# Reading a Histidine-Centred Site: Binder Design Against a Clostridium IIB Subunit

A histidine sits at the middle of this site, at the start of a short helical stretch, with charged residues on several sides. A binder here has to suit an aromatic ring that can also hydrogen bond, and place its own charges with care.

The target is the lactose/cellobiose-specific IIB subunit of a phosphotransferase system from Clostridium, possibly a single domain of it. Such proteins relay phosphate during sugar uptake. Every structure and every outcome below was computed by a prediction model, and none has been confirmed by experiment.

Target sequence: MKIVLVCLNGMSTGDLVNKMNKISIEKNLDLDITGVGYTDIVKEIDGASVILLGPQVKHYIRKVREMAEPKEIPVQIIDHITYGMRNADKVIDLALNIAKK

Starting binder sequence: GEEKWEKIMKEFKKKANEILEERGLEADFLDVVIEDDDDDGESYLVLWLQVGNNEVFFFINLEKGELFVFLYGKDEVFKEIADELEKILEELI

Folding the sequences together gives this model.
């Protein structure tokens, strides 16, 4: 299952991605987690099961959904508290819940 | 109630921009919101500043007035800025 995380720039997602990868290994979830900036979404959208937006890029939600909708990829925004605490467990739960659609 | 938090939101934005300008810096992202935490059922004021790869989040529990700080990145100038903003928030609470 491929999860694409989108933030203001690719560096700001690194810590969250690392925490999510550790949980994926520990829980044997077989997740492919990739962090990108908004301008690089097109490079990673193919094969994505879900796209999650960091709160700093929430205003791009409509444009991201326009790219994702033809591919039937769900798009959601991560809330400020979850993102600010780098709560990787909650981000994974969000991804798993919306990807089931 | 909300007048206090709105004042803190305005003052944070003002002080963050002033402090950055004094150092020749500019925020890549600056946001203030009130959000409920699903885990504890409590409301928080969230104040967020990003400069390059450095971020700071300030969480103020609206009922208890408790301040929590989450700092990301290793730039020492940004750490000084975050510390100044923390002190300002402690005075406003």
């Amino acid at each position: 299952m491929k999860i694409v995380l989108v933030c203001l720039n690719g560096m700001s997602t690194g810590d969250l991605v690392n925490k999510m990868n550790k949980i994926s290994i520990e829980k044997n979830l077989d997740l492919d987690i990739t962090g990108v900036g908004y301008t690089d979404i097109v490079k990673e959208i193919d094969g994505a099961s879900v796209i999650l937006l960091g709160p700093q890029v929430k205003h791009y939600i409509r444009k991201v959904r326009e790219m994702a909708e033809p591919k039937e990829i769900p798009v959601q925004i991560i809330d400020h508290i979850t993102y600010g605490m780098r709560n990787a467990d909650k981000v994974i739960d969000l991804a798993l819940n919306i990807a089931k659609k | 109630g909300e007048e206090k938090w709105e004042k803190i939101m305005k003052e944070f934005k003002k002080k963050a921009n002033e402090i950055l300008e004094e150092r020749g810096l500019e925020a890549d992202f600056l946001d203030v919101v009130i959000e409920d935490d699903d885990d504890d059922g409590e409301s928080y004021l969230v104040l967020w500043l990003q400069v390059g790869n450095n971020e700071v989040f300030f969480f103020i529990n609206l009922e208890k007035g408790e301040l929590f700080v989450f700092l990301y990145g290793k730039d020492e100038v940004f750490k000084e800025i975050a510390d100044e903003l923390e002190k300002i928030l402690e005075e406003l609470i």

The central histidine is the target's H80. Around it lie I81, Y83, G84 and M85, the loop residues L8, N9, P55 and Q56, and a scatter of charge: K58, R86 and K90 are positive, D15 and D79 negative. The starting binder, a 93-residue miniprotein, met this surface mainly with four β-strands. Its W48 lay against P55, Q56, H80 and Y83, its F59 against I81, G84 and M85, and its E55 formed a salt bridge with R86.

Each trial changed the best design so far, called the parent. A change was carried forward only if the new design was predicted to be better.

## Trial 1: N53W

This change replaced a small polar residue in a binder loop with a large aromatic one. The new design was predicted to match the parent as a binder of the target, so the parent stayed.

N53 had rested against the target's M11, and W53 did the same. The extra size brought no new partner, which may be why little changed.

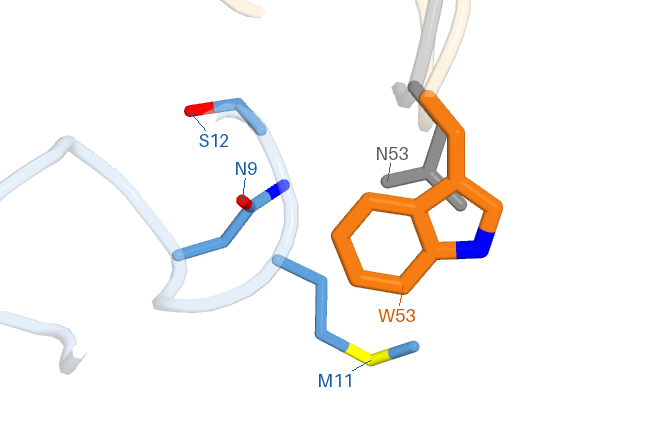
Close-up of N53W near the target's N9, M11 and S12, with the old side chain in gray, the new one in orange and the target's residues in blue. These views use one predicted model apiece and draw its polar contacts as dashes; only those that persist from model to model count as bonds in the text.

## Trial 2: F59H + Y72D

These changes fell on strands 3 and 4 of the binder. The prediction flagged a possible loss of affinity, and the parent stayed.

F59 had packed against I81, G84 and M85; H59 kept the first two and lost M85. Y72 had hydrogen bonded to the backbone of G84 and packed on G84 and R86. D72 formed a salt bridge with R86 but lost that hydrogen bond and sat close to D15, also negative. That repulsion may have contributed, though the pair can't be separated.

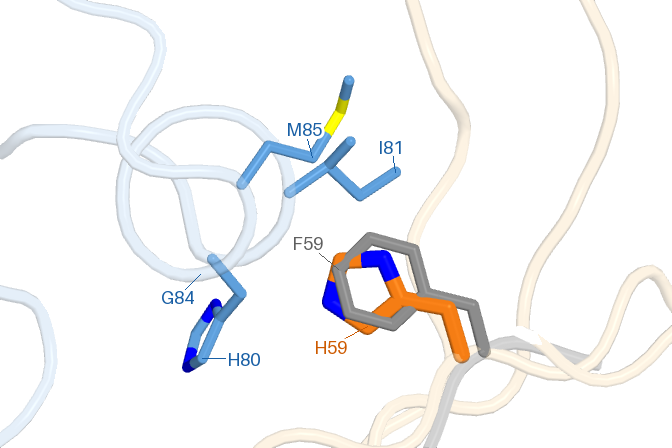
Close-up of F59H near the target's H80, I81, G84 and M85.

## Trial 3: E55V + Y72M

Here two polar side chains, on strands 3 and 4, became nonpolar ones. Summed up in a word, the predicted result was worse, and by a large margin. The parent stayed.

E55 had paired with R86, and Y72 had bonded to the backbone of G84. Neither valine nor methionine can replace those interactions, a likely part of the problem. The model could not place the new design reliably on the target, so there are no new contacts to compare.

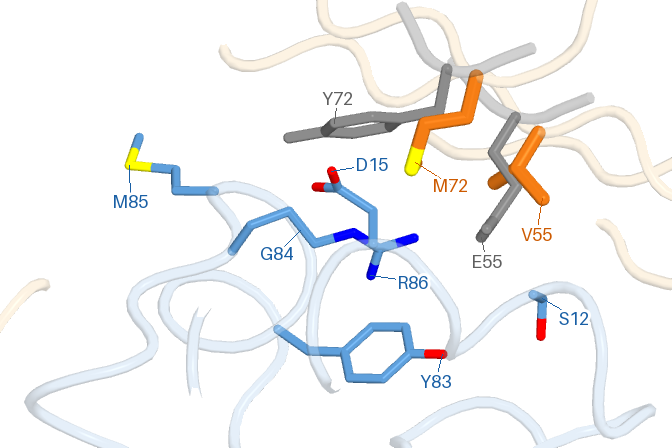
Close-up of E55V and Y72M near the target's S12, D15, Y83, G84, M85 and R86.

## Trial 4: Q50N

This change shortened a polar side chain on strand 2. Binding to the target was predicted to be preserved, at about the parent's level, and the parent stayed.

Q50 had only light contact with L8, N9, S12 and Q56, and N50 kept just a light touch on Q56. With so little contact at stake, a small effect seems reasonable.

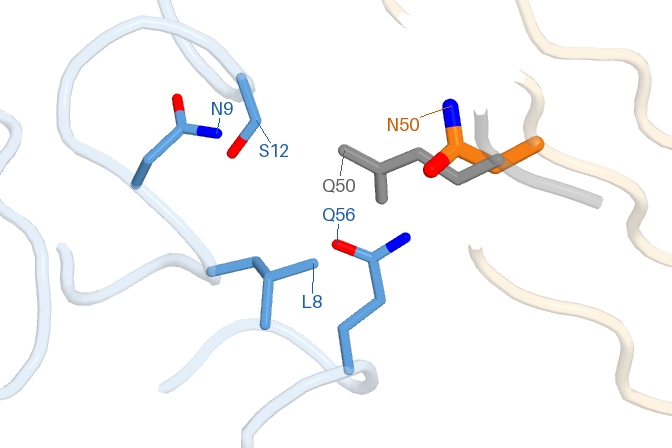
Close-up of Q50N near the target's L8, N9, S12 and Q56.

## Trial 5: W48N + F57W

This pair removed a tryptophan from strand 2 and introduced one on strand 3. It was predicted to leave the design a stronger binder of the target, and both changes were carried forward.

W48 had packed on P55, Q56, H80 and Y83, while N48 only grazed Q56 and H80. F57 had covered Y83 and G84; the larger W57 covered those and H80 too. E55 also gained a hydrogen bond to Q56. The broader aromatic surface at 57 may have made up for the one lost at 48, but the two changes were never tested apart.

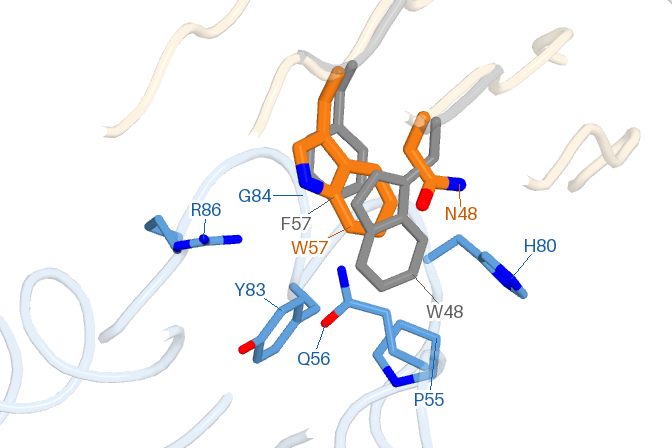
Close-up of W48N and F57W near the target's P55, Q56, H80, Y83, G84 and R86.

## Trial 6: Q50S

Position 50 came up again, this time with serine, in the new parent. The two designs were predicted to be evenly matched as binders, and the parent stayed.

Both Q50 and S50 hydrogen bonded to Q56, which may account for the even result. Elsewhere, the model no longer showed D31's salt bridge with K58 or E55's hydrogen bond to Q56, yet the outcome barely moved.

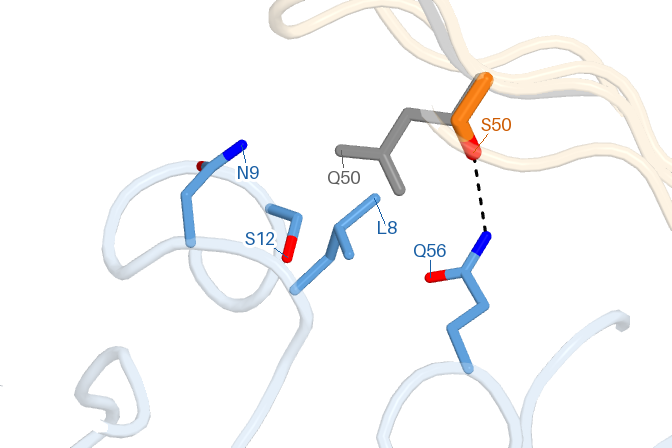
Close-up of Q50S near the target's L8, N9, S12 and Q56.

## Trial 7: E55W + Y72W

Both positions from trial 3 now received tryptophan. The flag was for a possible affinity loss, a large one by prediction, and the parent stayed.

E55 had paired with R86 and hydrogen bonded to S12 and Q56, while Y72 had held the backbone of G84 and packed on R86. Again the model gave no dependable placement. Losing the negative charge opposite R86 may have hurt, but the separate effect of each tryptophan is unknown.

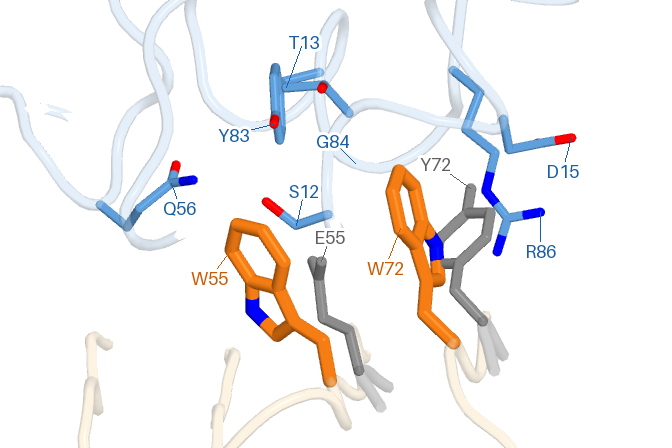
Close-up of E55W and Y72W near the target's S12, T13, D15, Q56, Y83, G84 and R86.

## Trial 8: Y44F + E55D

This pair removed a hydroxyl on strand 2 and shortened an acid on strand 3. In a word, the prediction was neutral, and the parent stayed.

D55 kept the salt bridge with R86 and the hydrogen bond to Q56, losing only the one to S12. F44 touched I81 more lightly than Y44 had. The retained negative charge at 55 plausibly helped keep the design level.

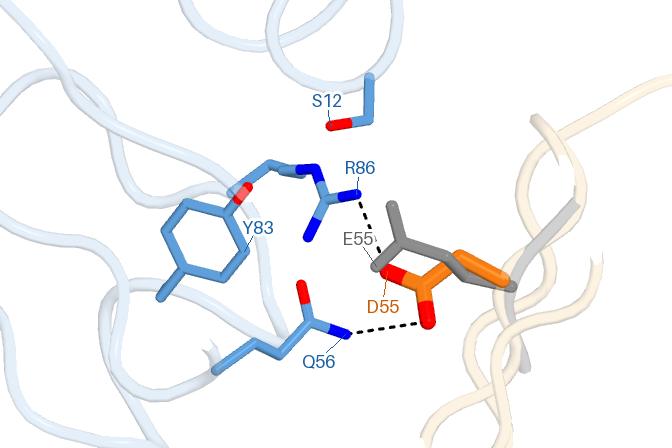
Close-up of E55D near the target's S12, Q56, Y83 and R86.

## Trial 9: V33I + Y72D

Strand 1 gained a slightly larger nonpolar side chain, and aspartate returned at position 72. Binding to the target was predicted to be badly impaired, and the parent stayed.

I33 packed on H80 just as V33 had. D72 kept an interaction with R86, now a salt bridge, but lost the hydrogen bond to the backbone of G84 and again sat near D15. Those contacts point towards position 72, though V33I was not tested alone.

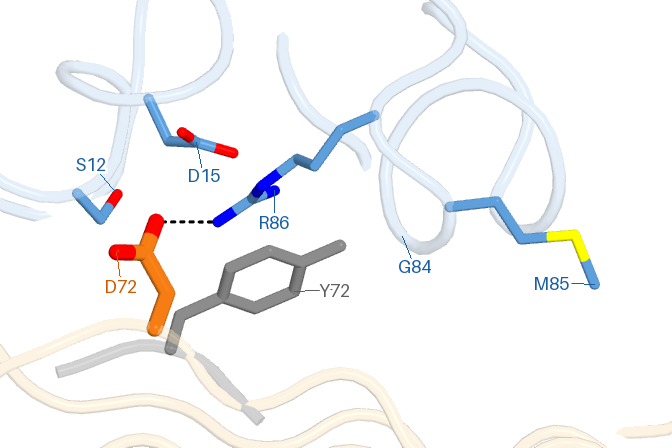
Close-up of Y72D near the target's S12, D15, G84, M85 and R86.

## Trial 10: F29H + D31E

These neighbouring changes on strand 1 swapped one aromatic ring for a more polar one and lengthened an acid. They were predicted to leave the design a stronger binder of the target, and both were carried forward.

H29 packed on Q56, as F29 had. E31 kept D31's salt bridge with K58 and also packed on and hydrogen bonded to H80. The longer acid's added reach may explain the gain, but H29 could have contributed.

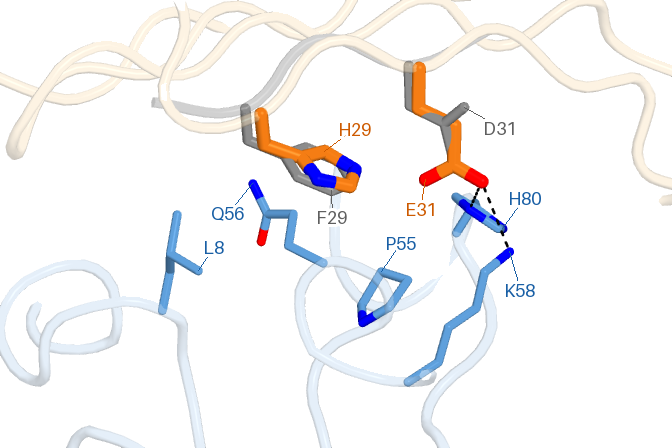
Close-up of F29H and D31E near the target's L8, P55, Q56, K58 and H80.

## Trial 11: Y72L

This single change put a nonpolar side chain at position 72. The parent was predicted to remain the better binder of the target, and it stayed.

L72 still packed on R86 but lost Y72's hydrogen bond to the backbone of G84. Leucine's side chain cannot form such a bond, a likely reason for the decline. With nothing else altered, the predicted loss belongs to this position.

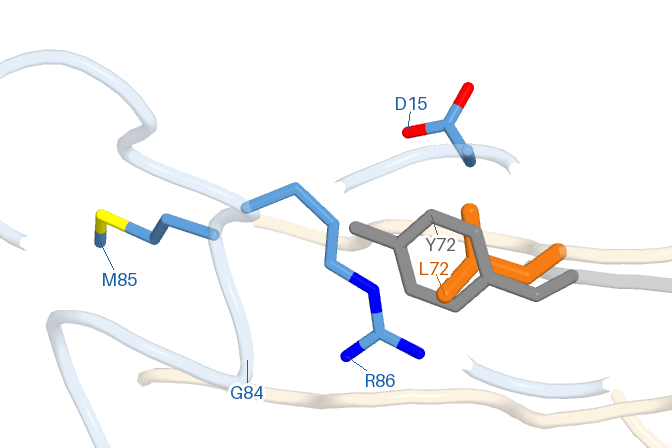
Close-up of Y72L near the target's D15, G84, M85 and R86.

## Trial 12: Q50S

The change from trial 6 was repeated in the parent that now carried H29 and E31. This time the flag was for a possible affinity gain, and S50 was carried forward.

S50 kept the hydrogen bond to Q56 but lost Q50's packing on L8. Hydrogen bonds from N53 to N9 and from E55 to Q56 also disappeared. These contacts do not explain the improvement; the different result from trial 6 suggests that the surrounding residues matter.

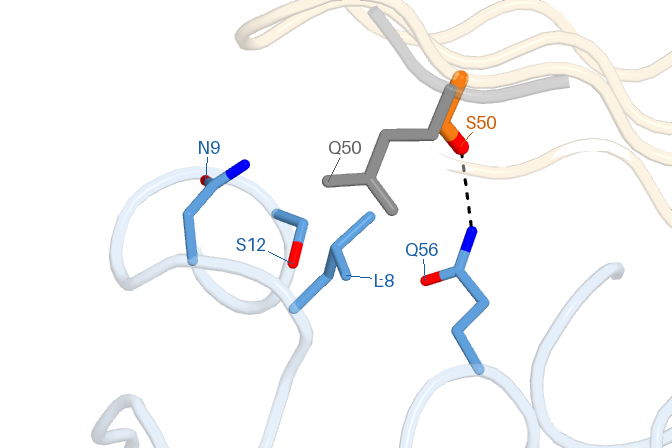
Close-up of Q50S near the target's L8, N9, S12 and Q56, in the parent carrying H29 and E31.

## Trial 13: V32A

This change trimmed a nonpolar side chain on strand 1. The one-word prediction was neutral, and the parent stayed.

Neither V32 nor A32 made a steady contact with the target, which fits the lack of effect.

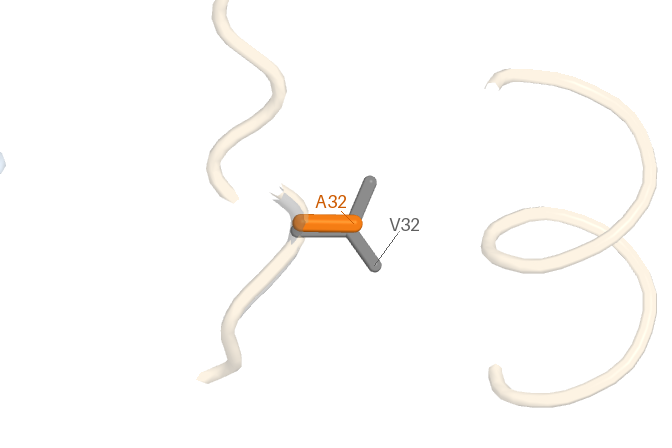
Close-up of V32A, with no target residue close enough to be drawn.

## Trial 14: H29P + E31Q

Positions 29 and 31 changed together again, to proline and glutamine. Binding to the target was predicted to be impaired, and the parent stayed.

P29 lost H29's contact with Q56. Q31 still packed on and hydrogen bonded to H80, but, being uncharged, it could not keep E31's salt bridge with K58. Either loss might have mattered.

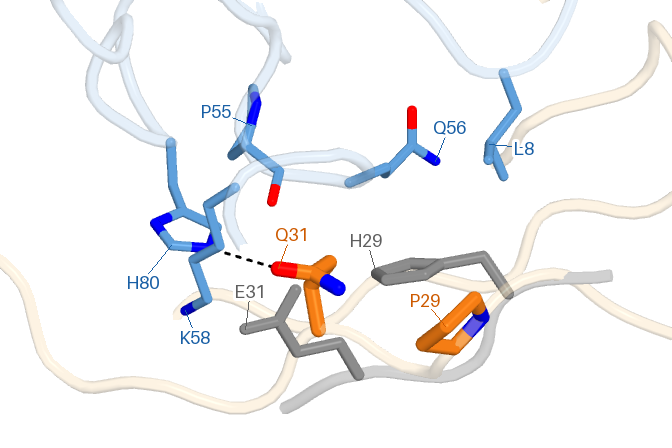
Close-up of H29P and E31Q near the target's L8, P55, Q56, K58 and H80.

## Trial 15: D39N + N53F

Both changes fell in binder loops, one removing a charge and the other adding an aromatic ring. They were predicted to leave an equally good binder of the target, and the parent stayed.

N39 still packed on K90 but lost D39's salt bridge with it. F53 kept M11 and added N9. A small loss and a small gain may have cancelled, or neither may have counted for much.

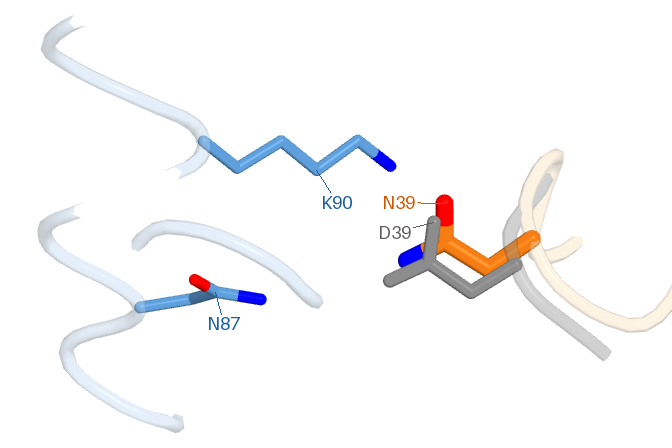
Close-up of D39N near the target's N87 and K90.

## Trial 16: E35T + N48L

This pair replaced an acid on strand 1 and a polar side chain on strand 2. The new design was predicted to equal the parent as a binder, and the parent stayed.

E35 had packed on D79, H80 and I81 and hydrogen bonded to H80 and to the backbone of H80 and I81; T35 kept only the packing on I81. But E35 had also sat near D79, of like charge, so relief from repulsion may have offset the lost bonds. L48 gave up N48's hydrogen bond to Q56 for light contact with Q56 and H80.

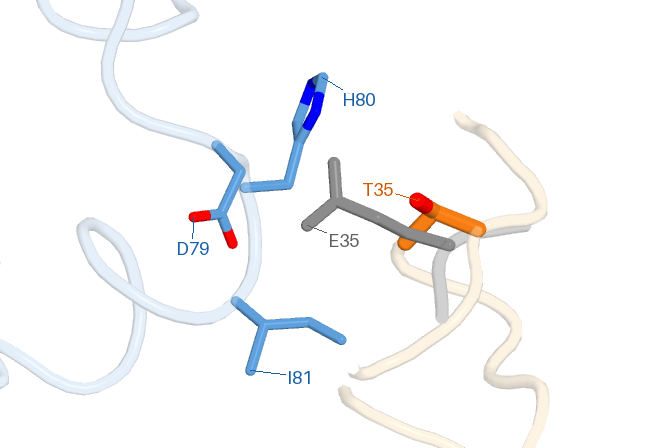
Close-up of E35T near the target's D79, H80 and I81.

## Trial 17: D38E

This change lengthened an acidic loop side chain without altering its charge. The flag was for a possible no-op for affinity, and the parent stayed.

D38 and E38 both made only slight contact with K90, so a near-identical prediction is unsurprising.

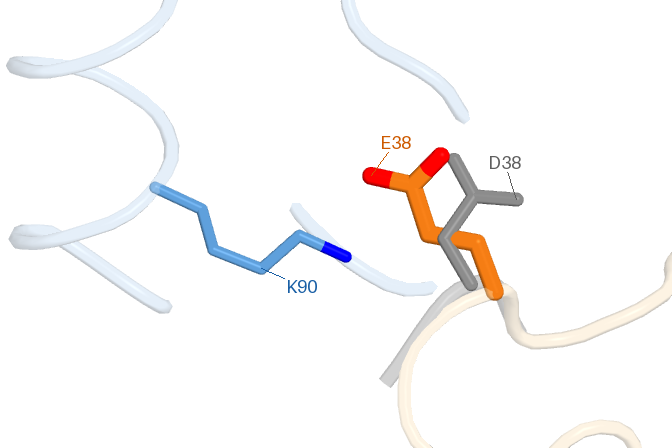
Close-up of D38E near the target's K90.

## The final design

The best design was the parent set in trial 12. It carried F29H, D31E, W48N, Q50S and F57W, and was predicted to be a far better binder than the starting design.

Final binder sequence: GEEKWEKIMKEFKKKANEILEERGLEADHLEVVIEDDDDDGESYLVLNLSVGNNEVWFFINLEKGELFVFLYGKDEVFKEIADELEKILEELI

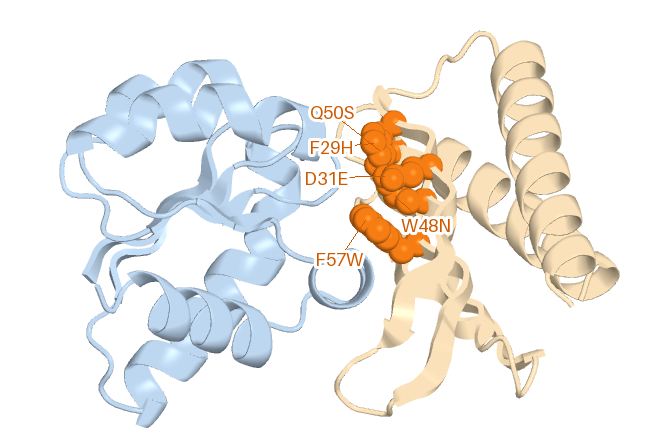
The whole final complex, with the target in pale blue, the binder in pale orange and the side chains that differ from the start as orange spheres.

## What this target wants from a binder

The clearest lesson concerns position 72. The predictions favor tyrosine there, hydrogen bonded to the backbone of the target's G84. Leucine alone was worse, and every pair that replaced this tyrosine also lost ground. Aspartate brings the added risk of sitting near D15.

At 55, they favor an acid facing R86. Aspartate held level alongside Y44F, while valine and tryptophan fared much worse, though always with a change at 72.

Around H80, the predictions favor a broad aromatic at 57 with a smaller polar residue at 48, a pairing tested only as a unit. At 31, they favor a glutamate that can reach both K58 and H80, with histidine beside it at 29; those two also moved together. Serine at 50 helped only in the later parent.

Positions 32 and 38 look tolerant of the modest changes tried, as does 53 of large aromatics. Position 35 may not need its acid, since threonine held level alongside N48L. What the predictions advise against is giving up the tyrosine at 72, or trading charges that face K58 and R86 for neutral side chains without testing each change alone.